The starting design was a 123-residue nanobody (VHH) modelled against venom allergen 4 of the fire ant Solenopsis geminata. All structures and binding effects described here were computed, not measured, and may be mistaken.

Target sequence: VDIKELKIMNRILEKCIRTVPKGENDPINPLKNVNVLYCAFSKRGIFTPKGVNTKQYINYCEKTIINPADIKQCKKLISKCIKKVYDRPGPIIERSKNLLSCVLKKGVLELTVYGKKK

Starting design: EVQLVESGGGLVQPGGSLRLSCAASGFLFEYSGMSWVRQAPGKGLEWVAVIWWDGSKKDYVDSVKGRFTISRDNAKKSLYLQMNSLRAEDTAVYYCARNLILSPFYPDLIDVRGQGTLVTVSS

Here is the predicted structure of the unmutated complex.
């Protein structure tokens, strides 16, 4: 885990939560909202107009996860989502949001310091 | 600007009760973990209690378990500490602090900003 990165990302997440349009069907947990996450990773430079920096995104697991086995699982799950949904043809923004949706569906958030721990 | 204002301290006899309050502004209180920390005379800061952003999980230092209850009201942007069965060892300045967004598990990421509120437990 990287304490400096967590502090930076928390400030970015606050901004994104305030500014992303809200819908009635939005998840109660804002970190499960694809538009919030897209905003946050875009402000952090991992998602760009030219696409997702996939190496940086996969390695972001190391910034937010304490347990080494969970880091490995996080990287594996993100890599699977890249191959399954991101590497398809289509507009970059849609592919990026589909990637985030896949990653959330696989439970990656629950592996991080933002998820509940036993 | 982030503001945390503590209140509710005072002088109380051993075995007594007090309820501390913390008024929060300048941040997304309803998406922040919150903590109480205290500083006894001549000592460093001691973490006392933590509560999850949605109130779903709480934890306490062992010395206060069963006696203290942390709670929050997200609509009022307020944090509370109900202190029962007070002991002389609980004498301290109490501060509220914000934690990581959503998760309170990392107390080394707490932000202490207020003046604190003094609790004195004495016969």
């Amino acid at each position: 885990v990287d304490i400096k990165e967590l502090k930076i990302m928390n400030r970015i997440l606050e901004k994104c939560i305030r500014t992303v349009p809200k819908g009635e069907n939005d998840p109660i947990n804002p970190l499960k909202n694809v538009n919030v996450l897209y905003c946050a990773f875009s402000k952090r430079g991992i998602f760009t107009p030219k696409g997702v920096n996939t190496k940086q995104y996969i390695n972001y697991c190391e910034k937010t996860i304490i347990n080494p086995a969970d880091i490995k699982q996080c990287k594996k799950l993100i890599s699977k989502c890249i191959k399954k949904v991101y590497d398809r043809p289509g507009p970059i923004i849609e592919r990026s949001k589909n990637l985030l949706s896949c990653v959330l569906k696989k439970g990656v958030l629950e592996l991080t310091v933002y998820g509940k721990k036993k | 600007e982030v503001q945390l204002v503590e209140s509710g301290g005072g002088l109380v006899q051993p075995g007594g009760s007090l309820r501390l309050s913390c008024a929060a502004s300048g941040f997304l209180f309803e998406y922040s973990g919150m903590s109480w920390v205290r500083q006894a005379p001549g000592k460093g800061l001691e973490w006392v209690a933590v509560i999850w952003w949605d109130g779903s999980k709480k934890d306490y230092v062992d010395s206060v378990k069963g006696r203290f209850t942390i709670s929050r009201d997200n609509a009022k942007k307020s944090l509370y500490l109900q202190m029962n069965s007070l002991r002389a060892e609980d004498t301290a300045v109490y501060y509220c602090a914000r934690n990581l967004i959503l998760s309170p598990f990392y107390p080394d990421l707490i932000d202490v900003r207020g003046q604190g509120t003094l609790v004195t437990v004495s016969s």

Residues are numbered sequentially along each chain, not by an antibody scheme. The nanobody lay along the target helix running from Ile3 to Arg18. Its CDR1 residues Leu28 and Tyr31 covered the end around target Ile17, while Leu100, Ile101 and Leu109 of CDR3 lined the helix and Arg98 formed a salt bridge with target Glu14. Binder Trp53 and Leu102 rested on the target's Ile28–Leu31 stretch, and binder Tyr106 on target Ile66 and Val113. In CDR2, Trp52, Ser56 and Lys57 reached the lysines of the target's C-terminal tail. This design was the first reference, meaning the best design so far, from which each variant was made and against which it was judged.

## Variant 1: positions 26 and 52

Gly26→Trp with Trp52→His was disfavored by the calculation. Binder Gly26 had made no lasting contact, whereas Trp52 had lain against target Lys116. The variant could not be placed reliably, so neither the added bulk in CDR1 nor the smaller ring in CDR2 could be singled out.

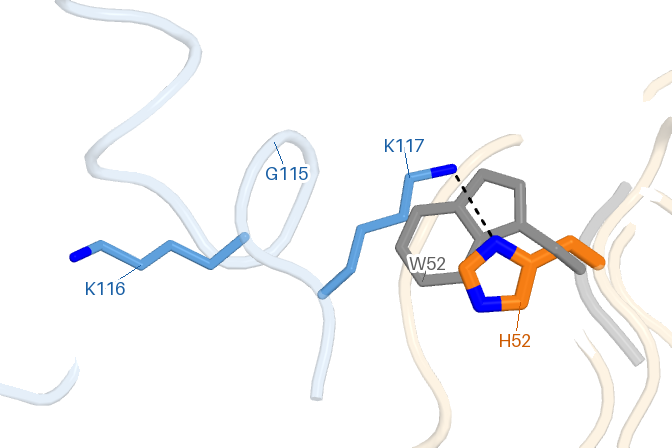
Trp52→His near target Gly115, Lys116 and Lys117, with the old side chain in gray, the new one in orange and target residues in blue. These views use one predicted model apiece and draw its polar contacts as dashes; the description keeps to bonds found in a majority of the models.

## Variant 2: positions 100 and 108

Leu100→Tyr with Asp108→Trp scored below the reference. Binder Leu100 had sat against target Leu6 and Asn10, and Asp108 had only grazed target Ile3. Both replacements put large rings into CDR3, but the modelled pose was too uncertain to show what they did.

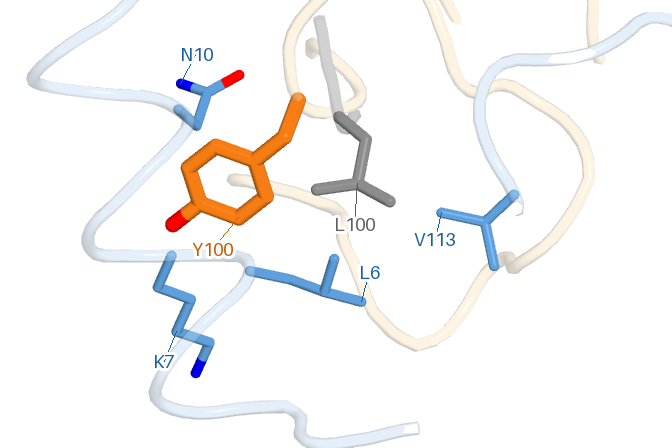
Leu100→Tyr beside target Leu6, Lys7, Asn10 and Val113.

## Variant 3: positions 31, 100 and 109

Tyr31→Trp, Leu100→Ser and Leu109→Trp together gave a large predicted loss. All three original residues had touched the target helix, Tyr31 at Ile17 and both leucines at Leu6. Shrinking one side chain while enlarging the others may have spoiled that fit, although no dependable pose emerged to confirm it.

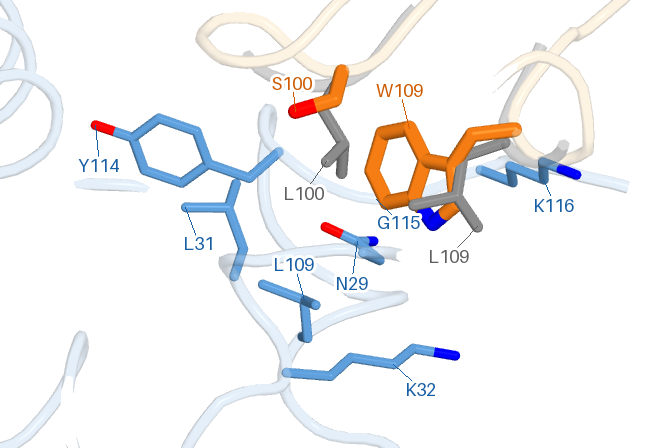
Leu109→Trp and Leu100→Ser, with the old binder overlaid on the new pose, near target Asn29, Leu31, Tyr114 and Lys116.

## Variant 4: positions 33, 52 and 101

The combination of Gly33→Ala, Trp52→Asn and Ile101→Leu was predicted to be very damaging. Binder Ile101 had spanned target Asn10, Leu13, Glu14 and Ile17, Trp52 had met target Lys116, and Gly33 had had no stable partner. The variant's placement was uncertain, leaving the cause unresolved.

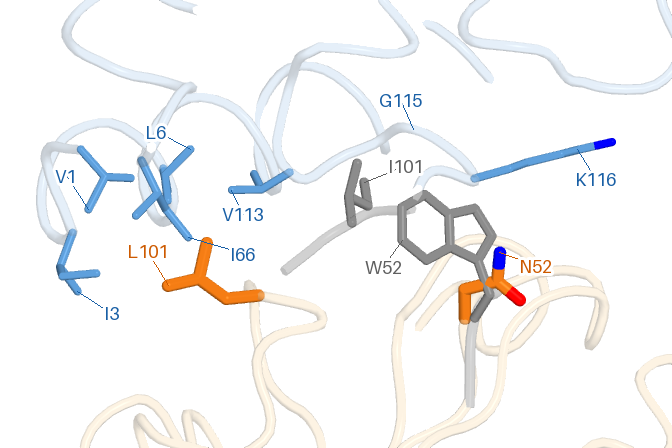
Ile101→Leu and Trp52→Asn, with the old binder overlaid on the new pose, near target Ile3, Leu6, Ile66 and Val113.

## Variant 5: positions 32 and 100

Ser32→Tyr with Leu100→Phe produced a large predicted gain and became the reference. Binder Ser32 had not held the target, but Tyr32 lay against target Asn10 and Glu14 and hydrogen-bonded to the glutamate. Where Leu100 had met target Leu6 and Asn10, Phe100 covered Ile3, Leu6 and Lys7. A tyrosine offers both a ring and a hydroxyl to the polar middle of this helix, while a phenyl ring suits the aliphatic side chains and lysine stem at its start.

The pose also shifted. Binder Leu102 gained target Met9 and Leu13, Ile101 exchanged target Glu14 for Leu31, and Tyr106 left target Val113. Fuller coverage of the helix probably explained the gain, though the share of each replacement remained unknown.

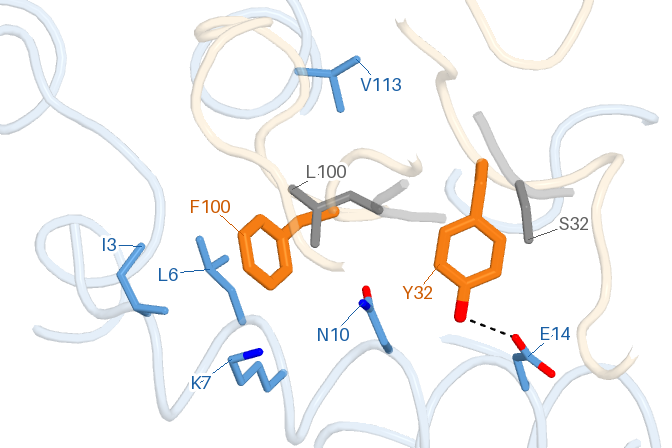
Leu100→Phe and Ser32→Tyr with target Ile3, Leu6, Lys7, Asn10 and Glu14.

## Variant 6: positions 53, 56 and 100

Trp53→Leu, Ser56→Phe and Phe100→Trp scored far below the new reference. Binder Trp53 had rested on target Ile28 and Asn29 and Phe100 on the start of the helix, while Ser56 had no regular contact. Disturbing two separate patches may have been too much, but the calculation settled on no trustworthy arrangement.

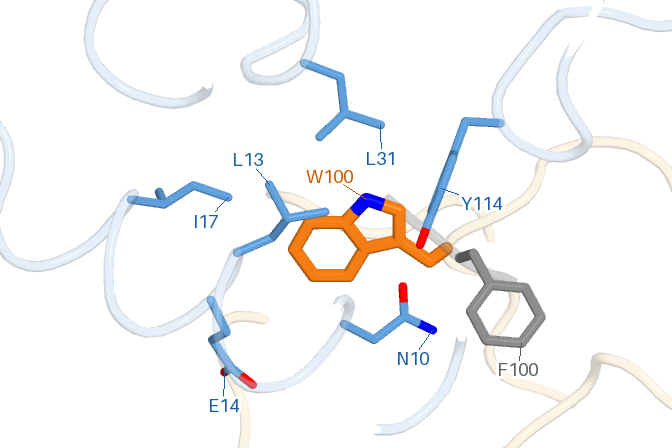
Phe100→Trp, with the old binder overlaid on the new pose, near target Asn10, Leu13, Glu14 and Ile17.

## Variant 7: position 27

Phe27→His was predicted to be tolerated, and the reference stayed as it was. Either ring only brushed target Glu14, which suggested a peripheral position. Elsewhere, binder Asp108 gained a salt bridge to target Lys117 and Trp53 lost target Ile28, with no evident net effect.

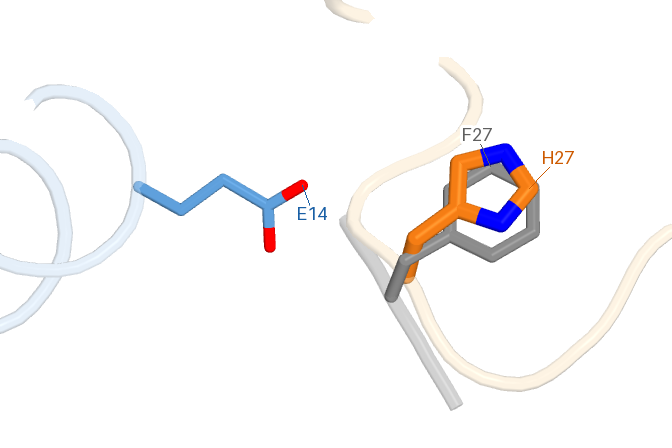
Phe27→His beside target Glu14.

## Variant 8: positions 52, 101 and 108

The calculation strongly disfavored Trp52→Asp, Ile101→Leu and Asp108→Glu together. Binder Trp52, which in the reference covered target Val113 and Tyr114, gave way to an aspartate paired with target Lys116. Leu101 kept the backbone hydrogen bond to target Asn10 and the contact with Leu13, but traded packing on Asn10 and Leu31 for Ile17. Glu108 found no steady partner.

As the nanobody moved, its Asp54 and Ser56 also bonded to target Lys116, while Trp53, Phe100 and Leu102 lost target Asn29, Lys7 and Met9, respectively. Polar bonds to an exposed lysine may have been poor compensation for the lost packing.

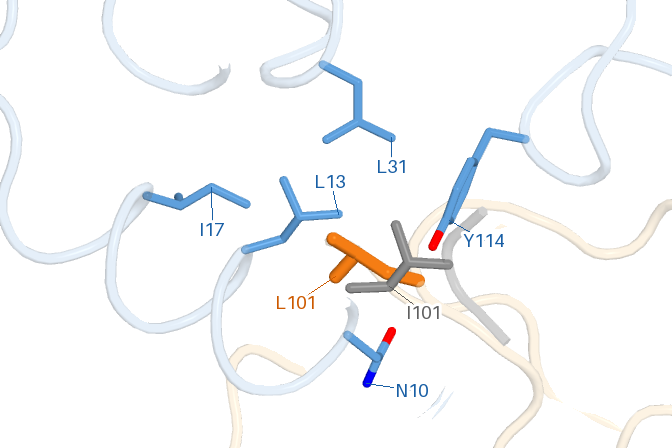
Ile101→Leu among target Asn10, Leu13, Ile17, Leu31 and Tyr114.

## Variant 9: positions 52 and 56

Trp52→Val with Ser56→Met scored level with the reference and was not kept. Val52 scarcely reached target Val113, and Met56, like the serine, made no lasting contact. Binder Lys57 gained a salt bridge to target Glu110, and Leu102 gained target Tyr60 and a backbone hydrogen bond to Thr112. The large ring at position 52 thus seemed dispensable here, perhaps because these contacts made up for it.

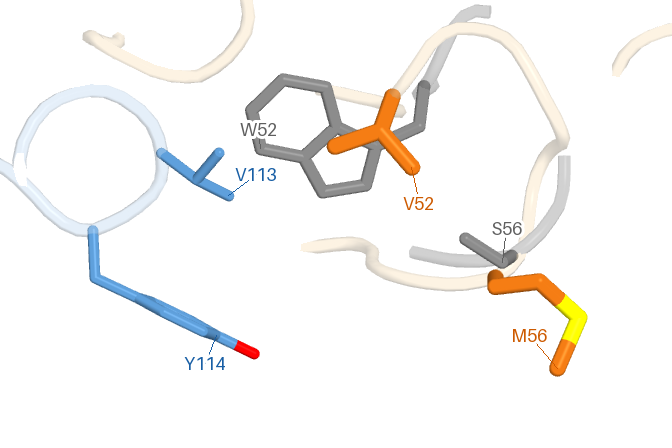
Trp52→Val and Ser56→Met near target Val113 and Tyr114.

## Variant 10: positions 99, 101 and 108

Asn99→His, Ile101→Leu and Asp108→Glu amounted to a predicted loss. His99 did not engage the target, Glu108 just grazed target Ile66, and Leu101 again moved from target Leu31 toward Ile17. In the shifted pose, binder Trp53 came off target Ile28 and Asn29, and Leu102 exchanged target Met9 for Pro30. New hydrogen bonds from binder Tyr32 and Ser103 apparently did not offset this.

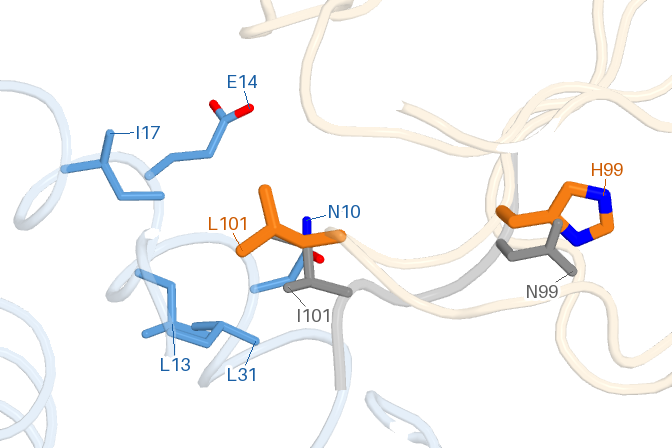
Ile101→Leu and Asn99→His with target Asn10, Leu13, Glu14, Ile17 and Leu31.

## Variant 11: position 33

Gly33→Trp alone was predicted to be neutral and was not adopted. Unlike glycine, the indole reached target Val113 and Tyr114, and binder Trp52, Pro104 and Tyr106 added contacts in the same region. Binder Ser103, however, lost its hydrogen bond to the backbone of target Thr64. There was evidently room for a large side chain, but filling it brought no predicted benefit in this background.

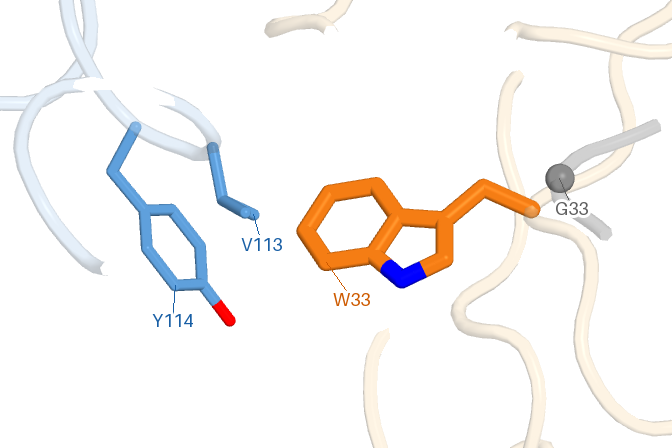
Gly33→Trp beside target Val113 and Tyr114.

## Variant 12: positions 99 and 108

Asn99→His with Asp108→Glu made no appreciable predicted difference, so the reference stood. His99 had no steady partner, and Glu108 only skimmed target Ile66. The pose moved, with CDR2 gaining contacts to target Lys116 while packing on target Met9, Asn10 and Leu31 was lost. Variant 10 differed from this one only by Ile101→Leu, which implied that the leucine was unfavorable in that setting.

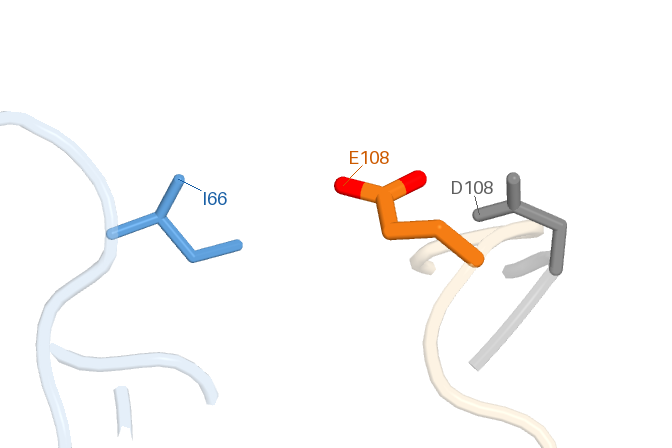
Asp108→Glu beside target Ile66.

## Variant 13: positions 98 and 104

A large predicted loss followed Arg98→Leu with Pro104→Glu. Binder Arg98 had by now only light contact with target Asn10 and Glu14, and Pro104 had rested on target Val113. No reliable pose was found. The replacements may have altered the shape of CDR3 or put a charge against a nonpolar surface, but both ideas remained conjecture.

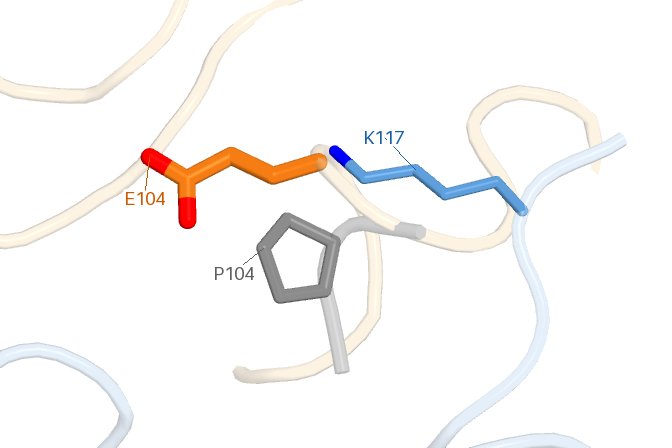
Pro104→Glu, with the old binder overlaid on the new pose, near target Lys117.

## Variant 14: positions 33, 101 and 108

Gly33→Trp, Ile101→Leu and Asp108→Glu were favored by the calculation, and all three were carried forward. Trp33 lay on target Val113, and Glu108, one methylene longer than aspartate, packed against target Ile66. Leu101 held target Asn10 and Leu13 and kept its backbone hydrogen bond, this time without moving to Ile17. Binder Leu102 and Asp111 added backbone hydrogen bonds to target Thr112 and Lys7, respectively.

Trp33 alone had been neutral, and the other two had appeared together only in disfavored variants. The benefit therefore seemed to depend on the combination, perhaps because Trp33 supported a pose in which the others fitted.

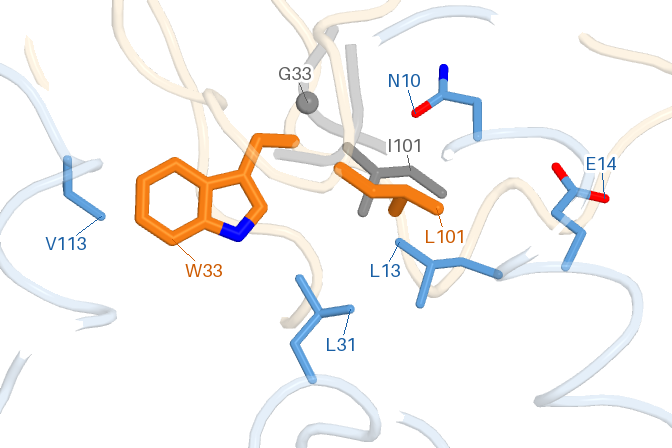
Ile101→Leu and Gly33→Trp with target Asn10, Leu13, Glu14, Leu31 and Val113.

## Variant 15: position 99

Asn99→His was predicted to be advantageous and entered the reference. Both side chains only brushed target Asn10, and binder Leu109 lost target Ile3, so the contacts did not explain the gain. The resulting sequence differed from the disfavored variant 10 only by Trp33, which supported a role for the tryptophan in this background.

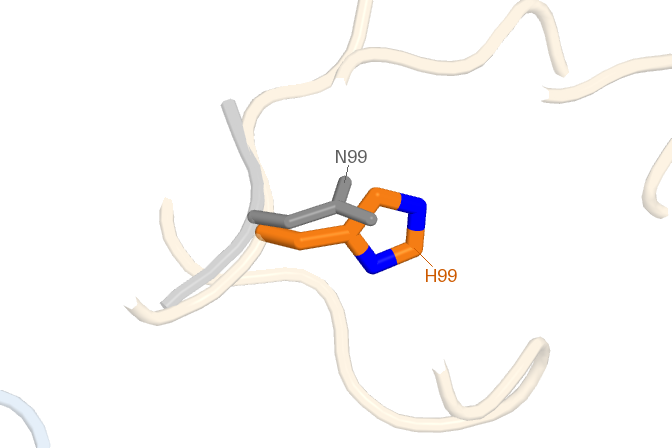
Asn99→His, with no target residue close enough to be drawn.

## Variant 16: positions 104 and 109

Pro104→Leu with Leu109→Gly scored about the same as the reference and was not retained. Pro104 had only grazed target Thr112. Leu104, which has the backbone NH that proline lacks, made main-chain hydrogen bonds with target Thr112 and Tyr114 and lay against Val113. Gly109 gave up the leucine's contacts with target Val1 and Ile66, and binder Tyr106 and Pro107 lost their packing on target Tyr114. The gains and losses appeared to cancel.

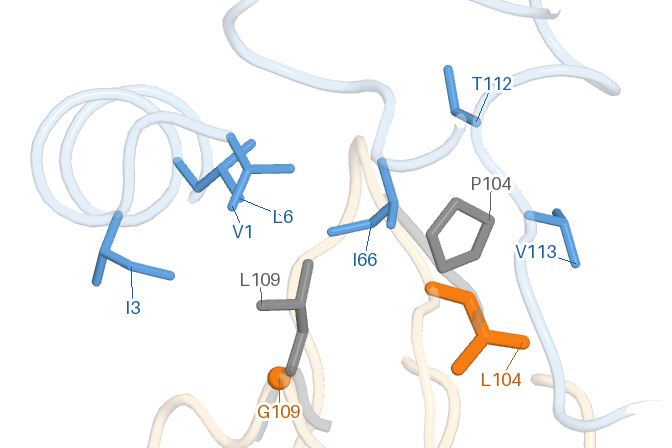
Pro104→Leu and Leu109→Gly near target Val1, Ile66, Thr112 and Val113.

## The resulting design

Variant 15 was the best design overall, scoring far above the start with a confidently predicted interface. It carried Ser32→Tyr, Gly33→Trp, Asn99→His, Leu100→Phe, Ile101→Leu and Asp108→Glu.

Final design: EVQLVESGGGLVQPGGSLRLSCAASGFLFEYYWMSWVRQAPGKGLEWVAVIWWDGSKKDYVDSVKGRFTISRDNAKKSLYLQMNSLRAEDTAVYYCARHFLLSPFYPELIDVRGQGTLVTVSS

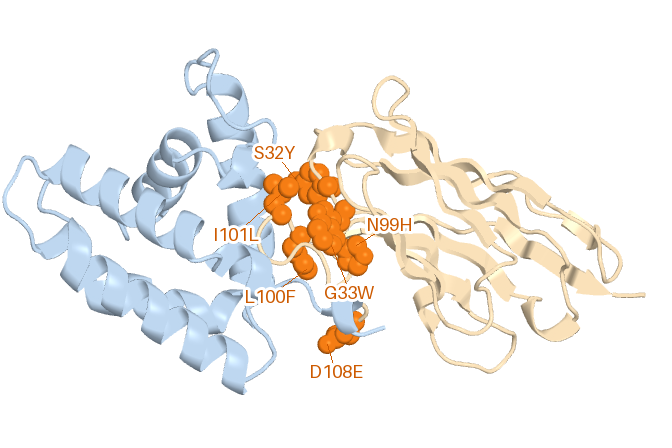
The whole final complex, with the target in pale blue, the binder in pale orange and side chains that differ from the start as orange spheres.

## What the predictions favored

The predictions favored broad coverage of the target's Ile3–Arg18 helix. In the best design, binder Phe100 covered its nonpolar start, Tyr32 supplied a ring and a hydrogen bond at target Glu14, and Leu28 and Tyr31 met target Ile17. Aliphatic side chains at binder positions 101 and 102 packed around target Leu13, and binder Asp111 paired with target Lys7. On the flanks, binder Trp53 covered target Ile28 and Asn29, while CDR3 residues 103 and 105–109 engaged the regions around target Ile66 and Tyr114 through packing and hydrogen bonds to the backbone. Binder Trp33, Leu101 and Glu108 were favored as a set, with His99 a further gain once they were present.

Binder positions 27, 52 and 56 accepted some replacements without benefit, and extra polar bonds to the target's tail lysines never accompanied a predicted gain. The calculation argued against trading helix packing for such bonds, and against Leu101 without Trp33. Variants with serine, tyrosine or tryptophan at binder position 100, or with Trp53 or Arg98 replaced, were also disfavored, although each carried other replacements that may have shared the blame.